# Shaping a nanobody against a DUF6385 protein

The target is a DUF6385 domain-containing protein from Clostridium thermarum, and the sequence used may be a single domain of it.

Target sequence: MLTKKNTIYTGDAGKQFKESCYKVTTSANYCNSKEVNTSQYSIITFFAVNEGGDCATVKLQISPNNSLYIDDGDQVVIKPGEMKAFVPVIFAKYTRLCYKSLGSNSTILKIIIQGWV

Starting nanobody: QVQLVESGGGLVQAGGSLRLACIASGRTSSIFDMAWFRQAPGKEREFVAAIMLVFDSPYYGESVKGRFTISRDNAKNTVYLQMNRLKPEDTAVYFCAAYDENGYASYGEEDVAFWGQGTQVTVSS

Predicted complex (target, then binder):
Amino acid sequence: MLTKKNTIYTGDAGKQFKESCYKVTTSANYCNSKEVNTSQYSIITFFAVNEGGDCATVKLQISPNNSLYIDDGDQVVIKPGEMKAFVPVIFAKYTRLCYKSLGSNSTILKIIIQGWV
Amino acid sequence: QVQLVESGGGLVQAGGSLRLACIASGRTSSIFDMAWFRQAPGKEREFVAAIMLVFDSPYYGESVKGRFTISRDNAKNTVYLQMNRLKPEDTAVYFCAAYDENGYASYGEEDVAFWGQGTQVTVSS
Repeated sequence: MLTKKNTIYTGDAGKQFKESCYKVTTSANYCNSKEVNTSQYSIITFFAVNEGGDCATVKLQISPNNSLYIDDGDQVVIKPGEMKAFVPVIFAKYTRLCYKSLGSNSTILKIIIQGWV
Repeated sequence: QVQLVESGGGLVQAGGSLRLACIASGRTSSIFDMAWFRQAPGKEREFVAAIMLVFDSPYYGESVKGRFTISRDNAKNTVYLQMNRLKPEDTAVYFCAAYDENGYASYGEEDVAFWGQGTQVTVSS
């Protein structure tokens, strides 16, 4: 099965590339992106693209159970127009981003998730 | 250019179950998330459940958590809503919705790219 905008591509001998995206609006407190059950993937990458006018703070989190999460690495600041990538160092069952405004003003982040099965 | 067709609505007694289906056709490669909304007479349309298709990640509105389950058929462009322990308050027209690449994680109805025609669910006492 092969689609150009739908996120399933079959390339090498049964391996599948999967991709999805959506937008979030930042707020003063950390909010969570949609979590992904990452236990099925050999590689997973999150991108956050700052499409708004103010800075955001973003970090990756992992969890064995989708209830208790810990940070996987340090938070980073994403300036307007910038993109940052996040790859889990520890491959847990669940992975998500957490994000917030750096200052008092909100911004819009486009979250892009790419995975290889 | 995307069509969404709901099925599975009907009349059921309180405590019963129904399973809704939504079949997407057309340029379905543009769909990232699918959702169910509902609208009772005289009320605003409300979010029920959504699923991020590729990663199979479900979300639920508070009033349906634990009673409703959203799922999809991997081989088809079909999303299901299994509705258990139905209450008269669940009576509504249920709409299938689809989000493209510009959808938000909040699942606002204003961000829906494509709507279905709706299917009536009636739960009698």

The site centres on the target's K18–T25 strand, with neighbouring strand residues such as I113 and loop residues K34–N37 and Y41. Numbering is sequential along each chain and follows no antibody scheme. From here on, residues belong to the nanobody unless marked as the target's.

Every structure, and every verdict on whether binding improves, weakens or holds, is computed rather than measured. Each step mutates the current lead, the best design so far.

## The three loops at the target's strand

Step 1. What happens with S29→P and D33→E, both in CDR1?

Prediction: The variant is a far poorer predicted binder, and the starting design stays. S29 grazed target K5 and N6, and D33 formed a salt bridge with target K34. The variant cannot be placed reliably. Proline may constrain the loop, or the longer acid may misalign the bridge.

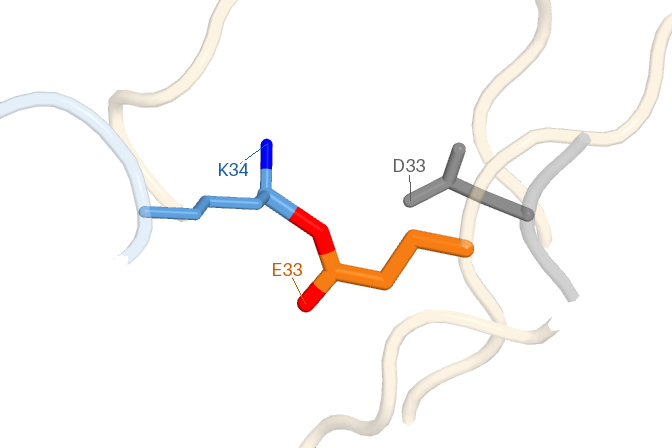
D33→E beside target K34, with the old side chain gray, the new one orange and target residues blue. The close-ups each come from a single predicted structure, whose polar contacts are dashed; only those that persist from model to model count as bonds in the text.

Step 2. How do G103→V and A105→W fare in CDR3?

Prediction: They give a much poorer predicted binder and are dropped. Both original residues made backbone-to-backbone hydrogen bonds with target K23, and A105 lay against target Y22 and K34. No dependable pose emerges, perhaps because the added bulk holds the backbones apart.

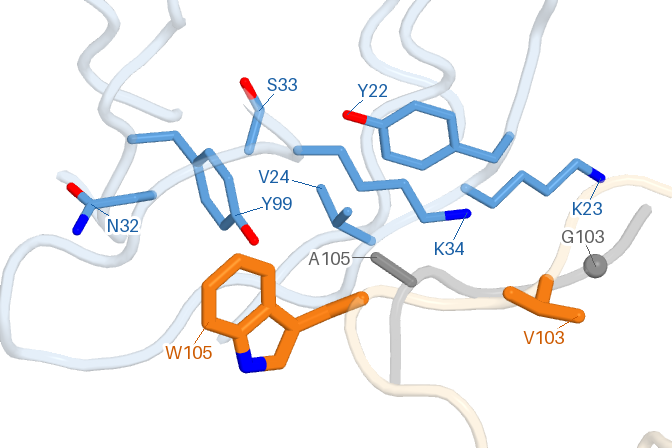
G103→V and A105→W near target Y22, K23, V24 and K34.

Step 3. What about F32→W in CDR1 with F55→I in CDR2?

Prediction: Predicted binding is far poorer, so neither is kept. F32 rested on target S20 and C21, while F55 sat among target K18, S20, V36, Y41 and I113. The new arrangement is uncertain, and either change of shape could be responsible.

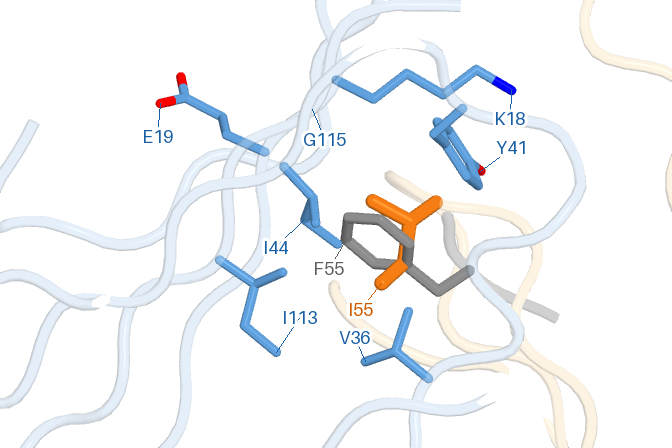
F55→I among target K18, V36, Y41 and I113.

Step 4. What does F32→L do alone?

Prediction: It makes a better predicted binder, which becomes the current lead. Leucine still meets target C21, though both it and M52 lose their packing against target S20. A smaller hydrophobic side chain may fit more easily, but the contacts alone do not explain the gain.

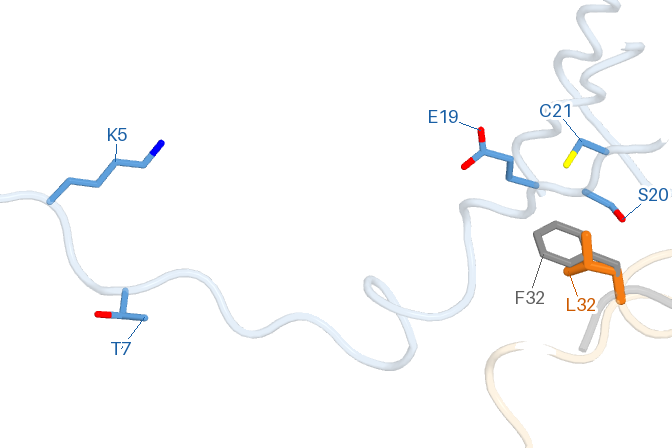
F32→L near target K5, S20 and C21.

Step 5. What follows from V54→A in CDR2 and G103→Y in CDR3?

Prediction: This is a better predicted binder, and both mutations carry forward. V54 pressed on target K18, whereas alanine only brushes that area. Y103 retains the backbone bond to target K23, adds packing against target Y22 and hydrogen-bonds to target K34. Elsewhere, M52 regains target S20 and N102 loses its hydrogen bond to target K23. Tyrosine's ring and hydroxyl plausibly help, but the two mutations' effects cannot be separated.

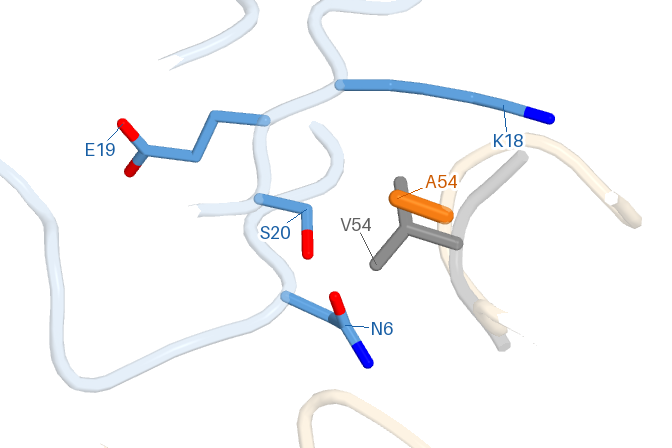
V54→A near target N6, K18, E19 and S20.

## CDR1 and its neighbours

Step 6. Suppose I31→R in CDR1 accompanies A54→V?

Prediction: A far poorer predicted binder results, leaving the current lead in place. I31 made a backbone hydrogen bond to target N6, and A54 lightly touched target K18–S20. Without a trustworthy pose, the effects of the new charge and the restored valine remain unresolved.

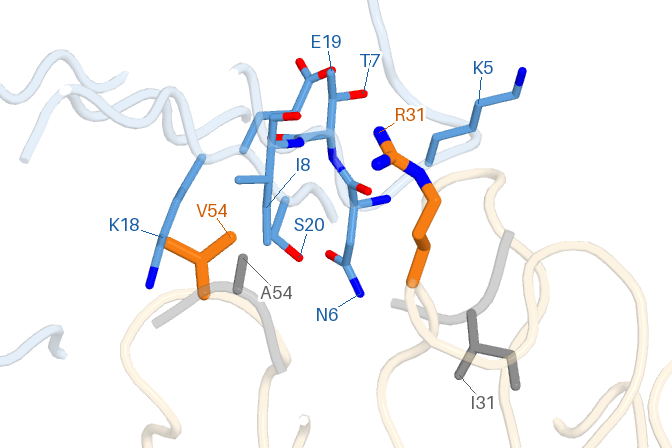
I31→R and A54→V, laid onto the earlier pose, near target K5–I8 and K18–S20.

Step 7. How does the design respond to S30→N and F55→Y?

Prediction: It becomes a much poorer predicted binder, and the pair is discarded. S30 scarcely reached target K5, but F55 had broad contacts, including target V36, Y41, I44 and I113. The variant's placement is unclear. A hydroxyl may be costly to bury in that largely nonpolar patch, though asparagine could also contribute.

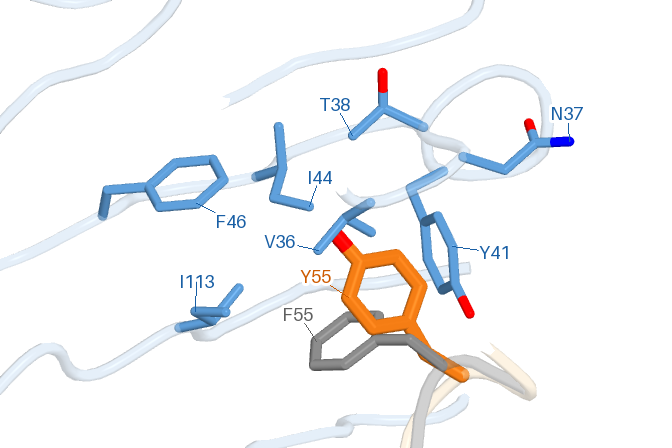
F55→Y, laid onto the earlier pose, among target V36, Y41, I44 and I113.

Step 8. What comes of two glycines, L32→G and CDR3's S106→G?

Prediction: Modelled binding is far poorer, and the current lead stands. L32 by now leaned on target K5 and C21, while G32 holds no lasting contact. Position 106 has none before or after. Y59 gains packing against target E35, and A105 loses target K34. Lost packing and more flexible loops are both plausible costs.

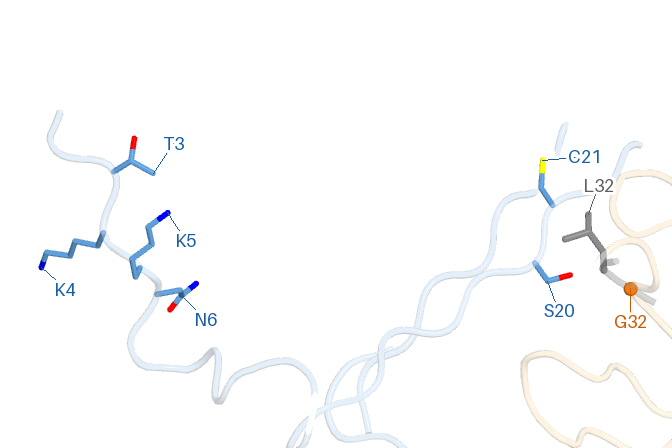
L32→G near target K5, N6, S20 and C21.

Step 9. What if A54→V is paired with Y103→E?

Prediction: The pair yields a far poorer predicted binder and is set aside. A54 only skimmed the target, while Y103 engaged target Y22, K23 and K34. Glutamate might seem suited to nearby lysines, but it has no ring to lay against target Y22. No reliable pose is available to check this, and valine may share the blame.

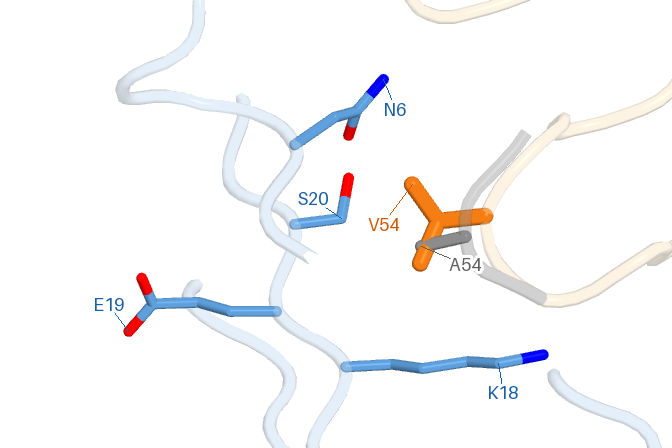
A54→V beside target N6, K18, E19 and S20.

Step 10. How does I31→F fare by itself?

Prediction: It is a much poorer predicted binder and is not retained. I31's bond to target N6 used its backbone, which phenylalanine shares, yet the variant finds no convincing pose. That contact does not explain the loss, though the ring may disturb the loop's shape.

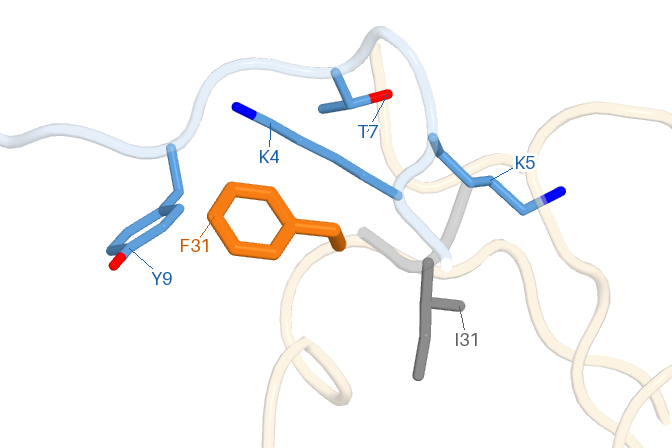
I31→F near target K4, K5, T7 and Y9.

Step 11. What is the effect of S30→L with CDR2's Y59→W?

Prediction: Predicted binding is poorer, so the current lead is unchanged. Position 30 loses its faint touch on target K5. W59 still lies against target K34 but lacks tyrosine's hydrogen bond to the backbone of target E35. The nanobody shifts, S57 bonds to that backbone instead, and A105 leaves target K34. The larger ring may drive this rearrangement, but it is not tested alone.

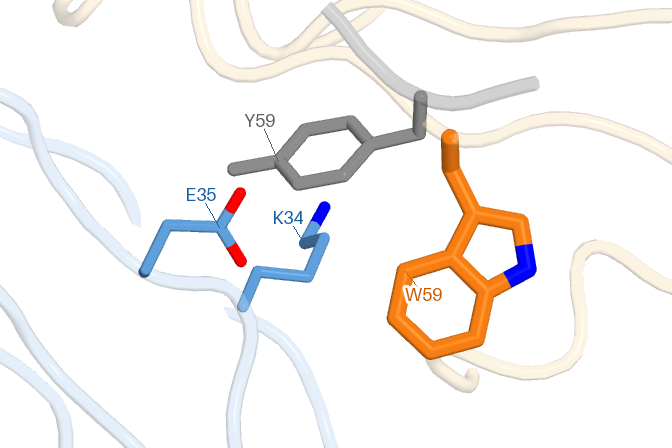
Y59→W beside target K34 and E35.

Step 12. What happens on swapping isomers, I31→L?

Prediction: This is a far poorer predicted binder, and isoleucine stays. The backbone bond to target N6 survives, but the pose moves. D33 abandons target K34 for target K5 and N6, Y103 loses its hydrogen bond to target K34, and F55 loses target E19. Isoleucine's branching may help set the loop's position.

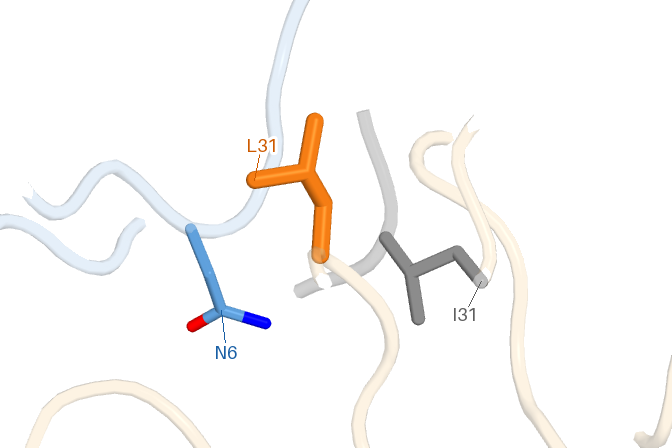
I31→L beside target N6.

## CDR3 and the CDR2 patch

Step 13. What does removing a hydroxyl, Y99→F in CDR3, do?

Prediction: The result is a better predicted binder and takes over as the current lead. Neither residue makes a persistent target contact, so the interface offers no direct explanation. The effect may lie within the nanobody itself.

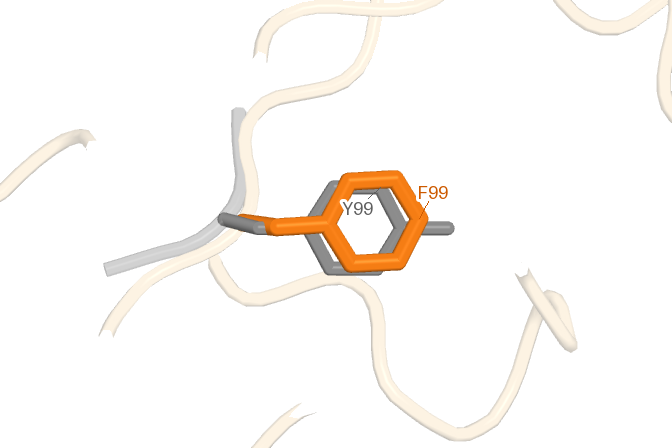
Y99→F, with no target residue close enough to be drawn.

Step 14. How about Y103→L?

Prediction: Leucine makes a far poorer predicted binder and is dropped. The backbone bond to target K23 remains, but the packing against target Y22 and the hydrogen bond to target K34 disappear. M52 also loses target I113, and A105 loses target K34. Hydrophobicity alone appears unable to replace tyrosine.

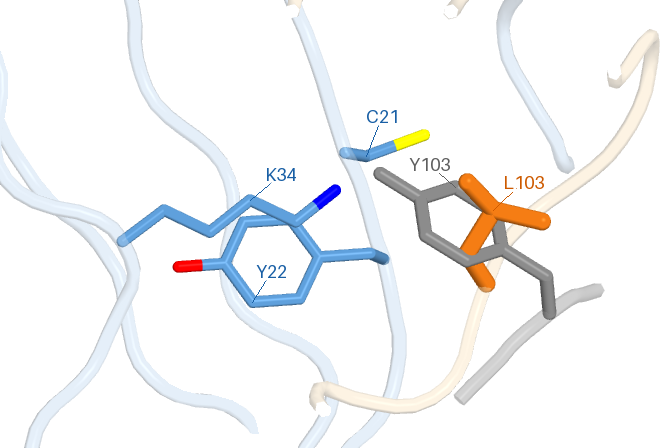
Y103→L near target C21, Y22 and K34.

Step 15. Where does F55→L take the design?

Prediction: It becomes a much poorer predicted binder, so phenylalanine remains. F55 spanned target K18–S20, V36, Y41, I113 and Q114, whereas the variant has no dependable placement. This single mutation suggests that the patch favors a broad, flat ring over a smaller aliphatic group.

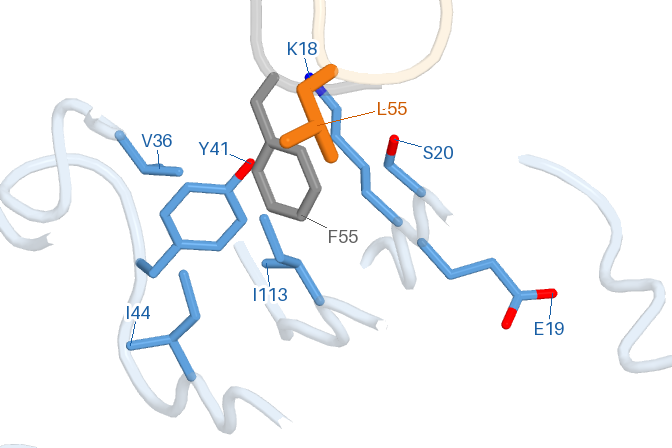
F55→L among target K18, S20, V36, Y41 and I113.

Step 16. What do S57→D in CDR2 and Y103→N bring?

Prediction: Computed binding is far poorer, and neither carries forward. S57 just grazed target E35–N37, while Y103 linked target Y22, K23 and K34. The new contacts are uncertain. Asparagine may be too short to do tyrosine's work, and aspartate may be repelled by target E35.

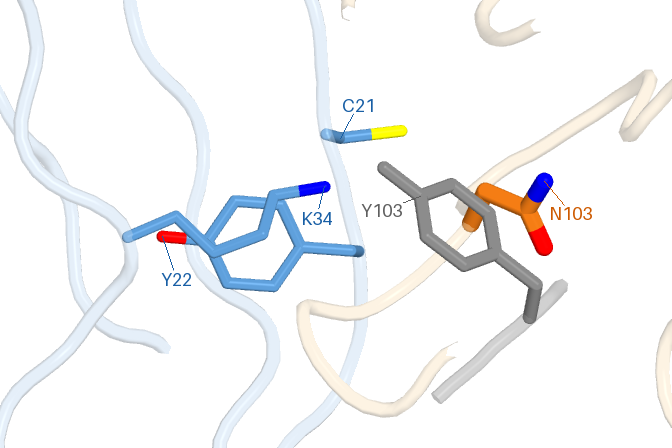
Y103→N, laid onto the earlier pose, near target C21, Y22 and K34.

Step 17. What if F55→M joins Y107→L in CDR3?

Prediction: Together they make a far poorer predicted binder, and the current lead holds. F55 occupied the patch around target V36 and I113, and Y107 both packed against and hydrogen-bonded to target K34. The variant cannot be positioned with confidence, and the loss of either ring could matter.

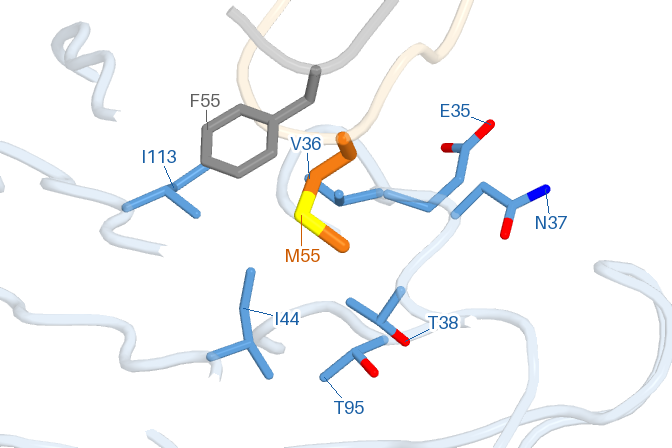
F55→M near target V36, I44 and I113.

Step 18. How does a positive charge, Y103→K, fare?

Prediction: Lysine gives a poorer predicted binder and is not adopted. It keeps the contacts with target Y22 and K23 and adds a hydrogen bond to the backbone of target C21. However, target K34 loses its bond to position 103, its salt bridge with D33 and its packing with A105. Lysine's long chain may partly replace the ring while its charge repels target K34.

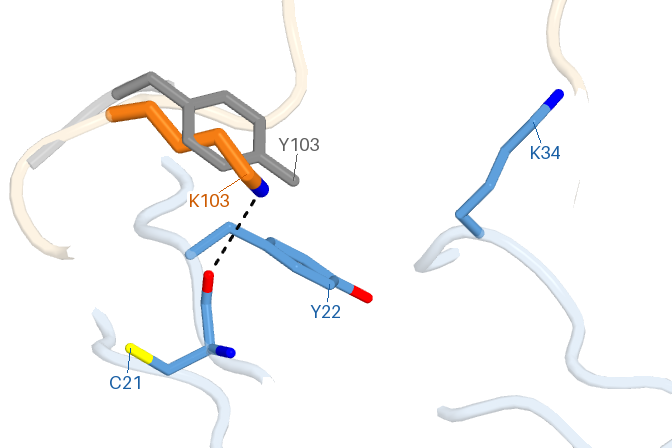
Y103→K near target C21, Y22 and K34.

## The whole interface

The best design carries F32→L, V54→A, Y99→F and G103→Y. It is a far better predicted binder than the start, with a confidently modelled interface.

Final sequence: QVQLVESGGGLVQAGGSLRLACIASGRTSSILDMAWFRQAPGKEREFVAAIMLAFDSPYYGESVKGRFTISRDNAKNTVYLQMNRLKPEDTAVYFCAAFDENYYASYGEEDVAFWGQGTQVTVSS

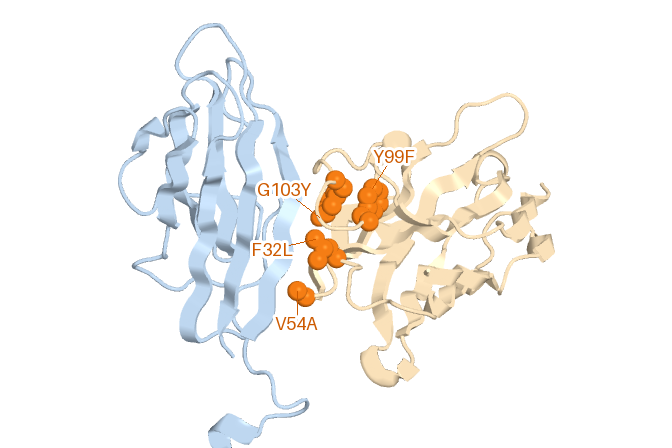
The final complex, with the target pale blue, the nanobody pale orange and side chains that differ from the start as orange spheres.

What does this target want from a binder? The predictions favor phenylalanine at 55 against target V36, Y41 and I113, with hydrophobic M52 alongside. They favor backbone pairing from positions 103 and 105 to target K23, with tyrosine at 103 reaching target Y22 and K34. That target lysine is surrounded by acidic D33, small A105 and tyrosines 59, 103 and 107.

Around this core, the predictions prefer isoleucine at 31, leucine at 32 and phenylalanine at 99. Alanine at 54 belongs to the best design but is never tested alone. They argue against replacing the rings at 55 and 103, altering I31 even conservatively, or loosening the contacts around target K34. Paired mutations also suggest caution with bulk at 105 and glycine at 32.